Substitutions in a minibinder against a Pseudomonas DUF3077 protein

The target was a DUF3077 domain-containing protein from Pseudomonas: MEGVVMGDKMQREADRLLAQIVRTDSMITAVKAGARAEGFVLGLETAGALRSGDAERLYIIFEAALVEHLKMLSQH

The starting design was a helical minibinder of 83 residues: SAELFRKQLDSLDELKARAPEERRRSVDLAKEAVQIPGSVGPDRPDLIEAAKIVANGTIRRVVRYVPGSDDLVGLADAIQAMS

The site lay on the target's helices and combined a hydrophobic patch, including Met27, Val31, Leu66, Val67 and Leu70, with a more polar stretch around Glu56, Tyr59 and Glu63. All structures and changes in binding described here were computed, and none was measured.

From the binder's second helix, Leu29 lay against target Ile60, Glu63, Ala64 and Val67, while Arg23 and Glu32 formed salt bridges with target Glu56 and Lys71, respectively. From its third helix, Leu47, Ala50, Ile53 and Val54 covered the hydrophobic patch, and Arg61 and Tyr65 met the polar stretch. Each mutant was made from, and compared with, the best design up to that point, called the working design.

The Ala33Thr mutant was predicted to bind far more weakly than the starting design. Ala33, in the binder's second helix, had only grazed target Val67, and with threonine the binder could not be placed reliably. Threonine adds a branch and a hydroxyl close to the backbone, so the position may have had room only for something small.

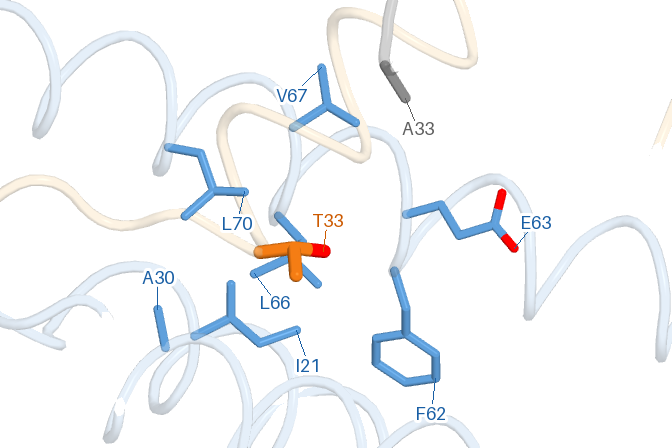
Ala33Thr, with the mutant laid onto the earlier pose, showing the old side chain in gray, the new one in orange, and target Ile21, Ala30, Phe62, Glu63, Leu66, Val67 and Leu70 in blue. Here and below, any dashes link polar atoms that lie close in one sampled model; the discussion ignores those that don't recur across predictions.

With Pro37Leu/Val73Ile/Ala78Arg, computed binding went up. Position 37 in the binder's second helix and positions 73 and 78 in its fourth made no lasting contact with the target before or after. Elsewhere, binder Arg23 gained packing against target Glu56, and binder Ala50 against target Leu70. Replacing a proline may have made the second helix more regular, but no one substitution could be given the credit. All three were carried forward into the working design.

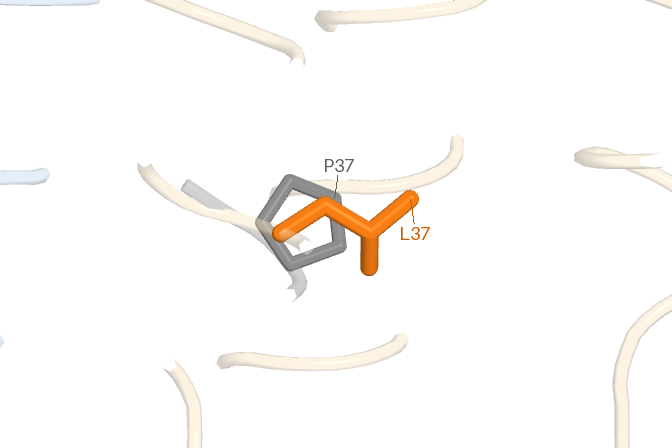
Pro37Leu, with no target residue near enough to be drawn.

Ala55Phe scored far below the working design in predicted binding. Ala55, in the binder's third helix, had no persistent contact with the target, yet the mutant gave no dependable model of the complex. The contacts did not explain this, although a large ring could have disturbed the packing of the binder's own helices.

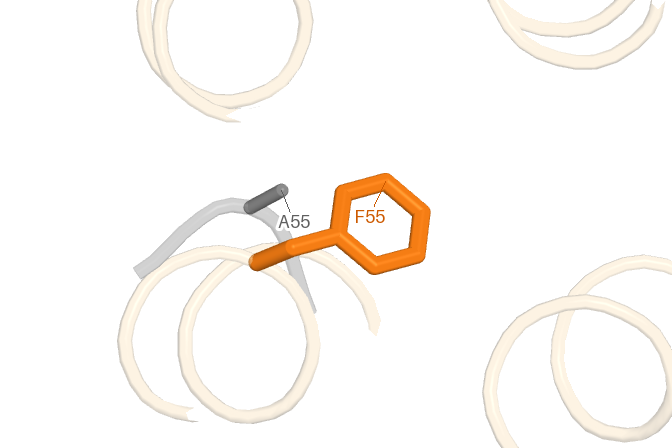
Ala55Phe, with no target residue within drawing distance.

Asp46Met was expected to reduce affinity sharply. Asp46, early in the binder's third helix, rested against target Met27, and methionine kept that contact while also reaching Ile28. At the other end of the helix, however, binder Tyr65 left target Glu56 and Tyr59, and binder Arg61 gave up packing on target Glu63 while gaining a salt bridge to Glu56. The extra hydrophobic contact apparently did not make up for changes elsewhere.

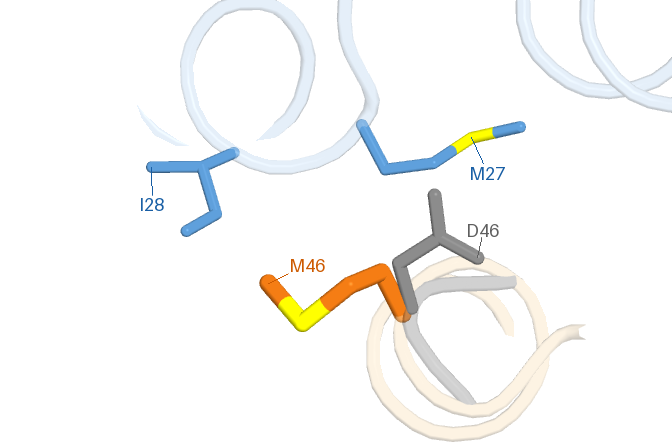
Asp46Met beside target Met27 and Ile28.

Computed binding fell steeply for Asp46Leu/Ala50Leu/Gly57Tyr. Along the binder's third helix, Asp46 had touched target Met27, Ala50 had met target Met27 and Leu70, and Gly57 had just brushed target Glu63. The mutant had no reliable binding position. Its bulkier side chains may have held the helix away from the target, though their separate effects were unknown.

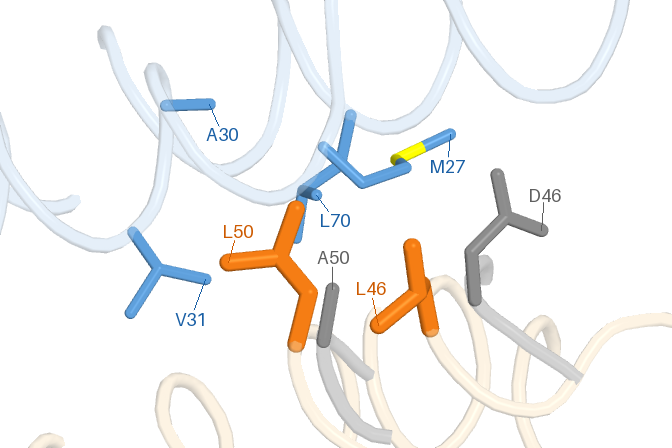
Ala50Leu and Asp46Leu with target Met27, Ala30, Val31 and Leu70.

Leu29Tyr was predicted to bind much more weakly. The tyrosine retained the leucine's contacts with target Glu63, Ala64 and Val67 but lost Ile60. Binder Thr58 and Arg61 also stopped packing against target Glu63, and binder Val54 left target Leu70, although binder Ser26 gained hydrogen bonds. A long, flat ring probably fitted this spot less well than leucine did, unsettling the neighbouring helix too.

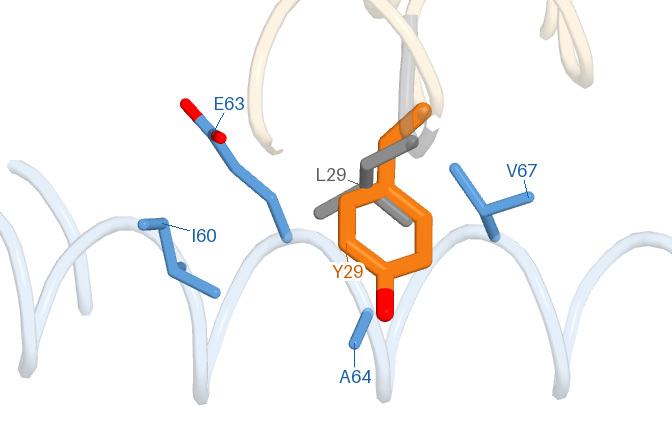
Leu29Tyr with target Ile60, Glu63, Ala64 and Val67.

For Val54Tyr/Arg61Asp/Tyr65Arg, all in the third helix, the prediction was a large loss of affinity. Binder position 54 kept target Leu66 but exchanged Leu70 for Val31, and binder position 65 kept target Tyr59 but lost Glu56. Binder Arg61 had formed a salt bridge with target Glu63 and lain along Tyr59 and Ile60, whereas aspartate lost these contacts and sat near the negative charge of target Glu38. Repulsion was a plausible cause, but the other substitutions could also have contributed.

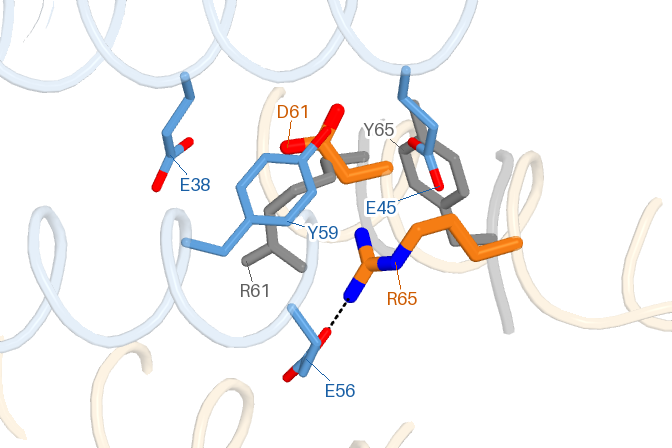
Tyr65Arg and Arg61Asp, with the old binder laid onto the new pose, near target Glu38, Glu45, Glu56 and Tyr59.

Tyr65Asn sent computed binding far down. The binder's tyrosine had leaned on target Glu56 and Tyr59, while the shorter asparagine held no stable contact. Binder Val54 also lost its packing with target Leu70, and binder Arg61 with target Glu63. This suggested that the reach and broad surface of the ring helped to seat the third helix.

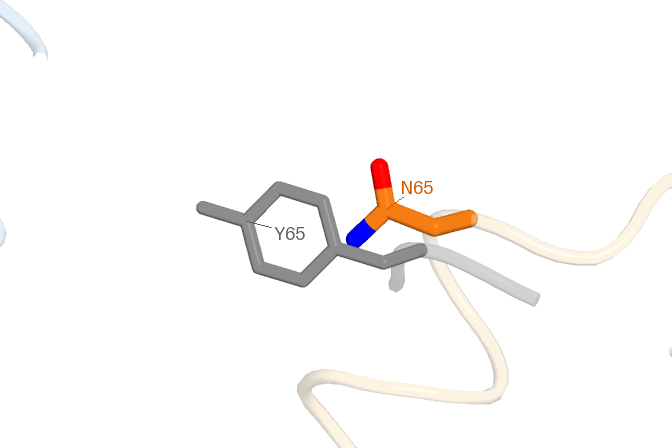
Tyr65Asn, with the old binder laid onto the new pose and no target residue close enough to show.

Leu29Ile/Ile36Arg/Thr58Ile left predicted binding about unchanged. Binder Ile29 still met target Glu63 and Ala64 but no longer Ile60 or Val67, and binder Ile58 lay against target Glu63 as threonine had. Binder Arg36 stayed against target Lys71 despite their like charges, while the salt bridge from binder Glu32 to that lysine disappeared. Either these losses mattered little or something offset them, and the contacts did not reveal which. The substitutions were not kept.

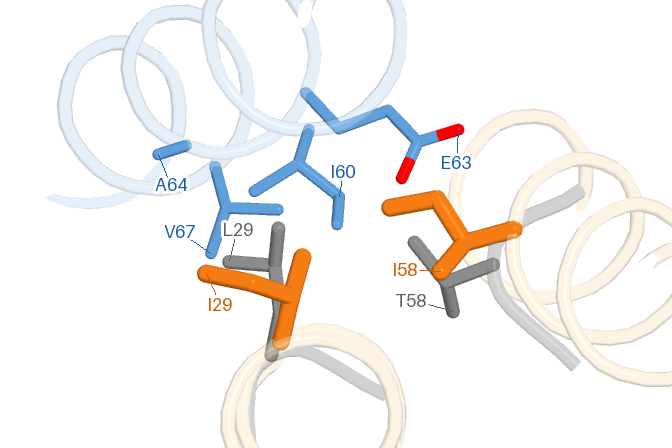
Leu29Ile and Thr58Ile with target Ile60, Glu63, Ala64 and Val67.

The Leu29Tyr/Ala55Phe/Tyr65His mutant scored far below the working design in modelled binding. It altered the binder's leucine on target Ile60, Glu63, Ala64 and Val67 and its tyrosine on target Glu56 and Tyr59, and no trustworthy complex emerged. Leu29Tyr and Ala55Phe had each been strongly unfavorable alone, so the result said little about histidine at binder position 65.

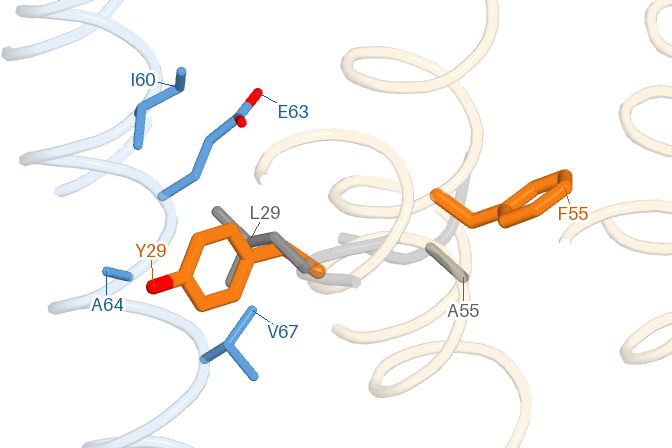
Leu29Tyr and Ala55Phe, shown with target Ile60, Glu63, Ala64 and Val67.

Ile36Lys/Asp46Tyr/Ala50Leu was expected to reduce affinity greatly. Binder Ile36 had rested on target Lys71, and binder Asp46 and Ala50 on target Met27, but the mutant's placement was too uncertain to assign new contacts. Lysine might have repelled target Lys71, or the larger residues might have crowded the hydrophobic patch. Ala50Leu had now appeared in two such uncertain complexes, both times with other substitutions.

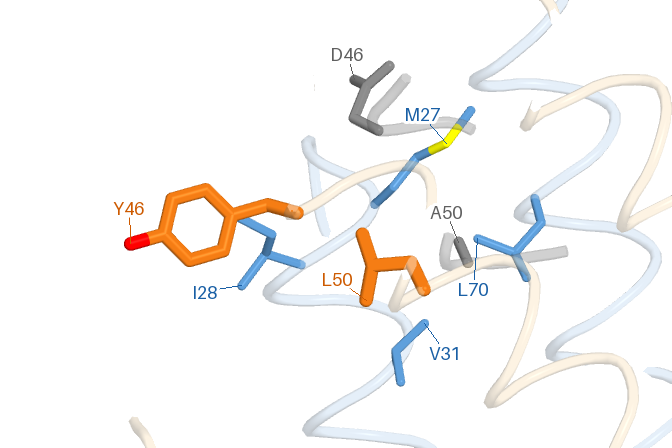
Ala50Leu and Asp46Tyr with target Met27, Ile28, Val31 and Leu70.

The Arg44Asp mutant was predicted to bind more tightly. Arg44, in the loop between the binder's second and third helices, had made a hydrogen bond to the backbone of target Ser74. Aspartate had no regular partner on the target, and the binder shifted. Binder Ser26 gained a hydrogen bond to target Glu63, binder Ile36 reached target Leu70, and the previously introduced Leu37 settled on target Met27. Binder Asp46 and Ala50 left that methionine, and binder Leu47 left target Ser74.

The benefit therefore seemed indirect. The altered loop may have allowed the second helix to cover more of the hydrophobic patch, and aspartate often stabilizes the start of a following helix. Arg44Asp joined the working design.

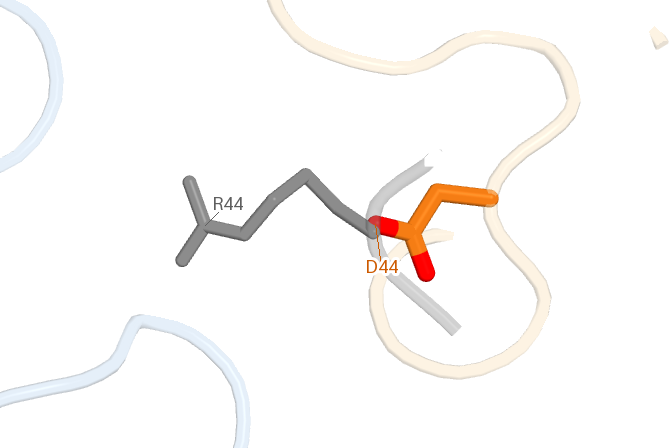
Arg44Asp, with the old binder laid onto the new pose and no target residue near enough to appear.

With Asp46His, computed binding dropped a long way. In the shifted arrangement binder Asp46 lay against target Ile28, which histidine scarcely reached. Binder Ala50 and Val54 recovered earlier contacts, but binder Leu37 and Val40 came off target Met27, and the hydrogen bond from binder Ser26 to target Glu63 was lost. Every replacement of Asp46, alone or in combination, had fared badly, perhaps because a short acidic side chain suited the first turn of this helix.

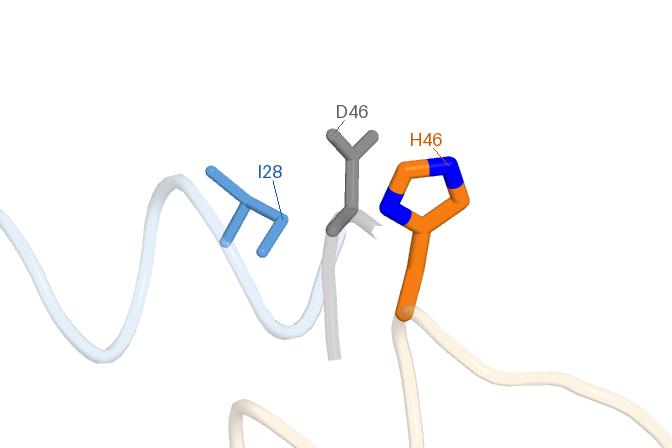
Asp46His beside target Ile28.

Much weaker binding was predicted for Glu22Arg/Arg25Ile/Arg61Val. In the binder's second helix, Glu22 had skimmed target Glu56 and Arg25 had lain on target Ile60. Binder Arg61 by then formed salt bridges with target Glu38, Glu56 and Glu63 and rested against Tyr59. The mutant could not be positioned with confidence. Valine has neither the length nor the charge to serve that acidic cluster, a likely explanation even though this substitution was not tested alone.

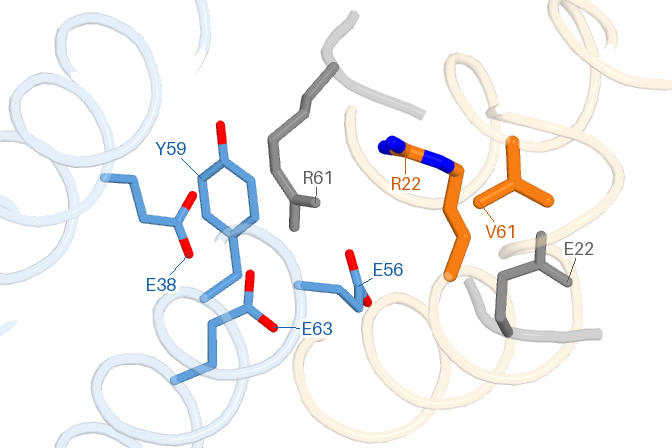
Arg61Val and Glu22Arg, with the mutant laid onto the earlier pose, near target Glu38, Glu56, Tyr59 and Glu63.

Glu49Met brought a large fall in computed binding. Glu49, in the binder's third helix, had packed against target Ile28, whereas methionine made only glancing contact. The binder moved, and although its Val54 gained target Leu66, its Ile36 lost target Leu70 and its Leu37 and Val40 lost target Met27. A more hydrophobic side chain thus gave no better local packing, and the loss of second-helix contacts may have accounted for the result.

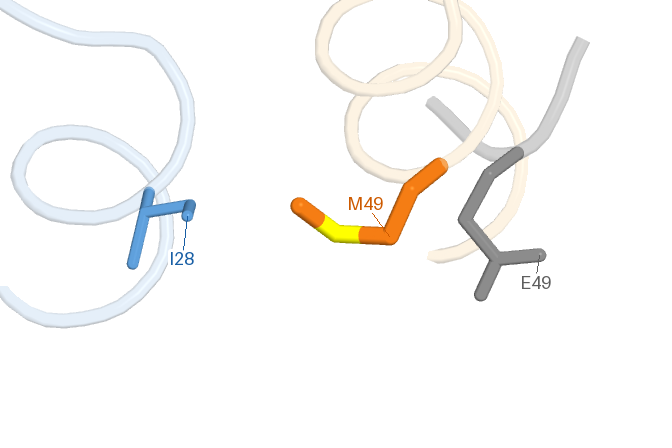
Glu49Met beside target Ile28, with the old binder laid onto the new pose.

Glu22Pro was expected to reduce affinity severely. The binder's glutamate had been only marginally in touch with target Glu56, and the proline was just as marginal against target Ile60, but the binder as a whole sat differently. Proline restricts the backbone and lacks an amide hydrogen, so it may have reshaped the beginning of the second helix.

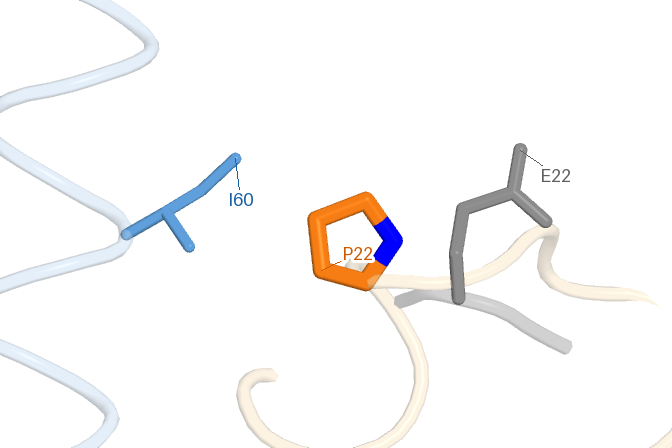
Glu22Pro near target Ile60, with the old binder laid onto the new pose.

The best design overall carried Pro37Leu/Arg44Asp/Val73Ile/Ala78Arg. It was predicted to bind far more tightly than the starting design, and its interface was modelled with confidence.

Its sequence was: SAELFRKQLDSLDELKARAPEERRRSVDLAKEAVQILGSVGPDDPDLIEAAKIVANGTIRRVVRYVPGSDDLIGLADRIQAMS

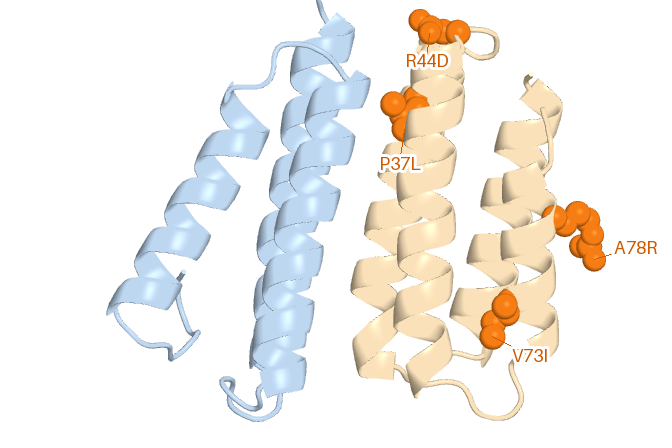
The whole final complex, with the target in pale blue, the binder in pale orange and the side chains that differ from the start as orange spheres.

Against this target, the predictions favored a binder whose second helix presented aliphatic side chains: Leu29 on target Ile60, Ala64 and Val67, Ile36 on target Leu70, and Leu37 and Val40 on target Met27. From the binder's third helix, Leu47, Ala50, Ile53 and Val54 covered target Met27, Ile28 and Val31. Complementary polar groups completed the interface. Binder Arg61 reached into the target's glutamate cluster, binder Arg23 and Ser26 met target Glu56 and Glu63, and binder Glu32 paired with target Lys71. Binder Arg64 and Tyr65 both ended up engaging target Glu45, and tyrosine had been preferred to asparagine even before the binder shifted.

Around that interface, the predictions favored acidic residues at binder positions 44, 46 and 49 and alanine at 33 and 55. They argued against tyrosine at binder position 29, proline at 22, and methionine in place of the acids at 46 and 49. Less certainly, since the evidence came from combined substitutions, they also argued against enlarging binder Ala50 or removing the positive charge of binder Arg61.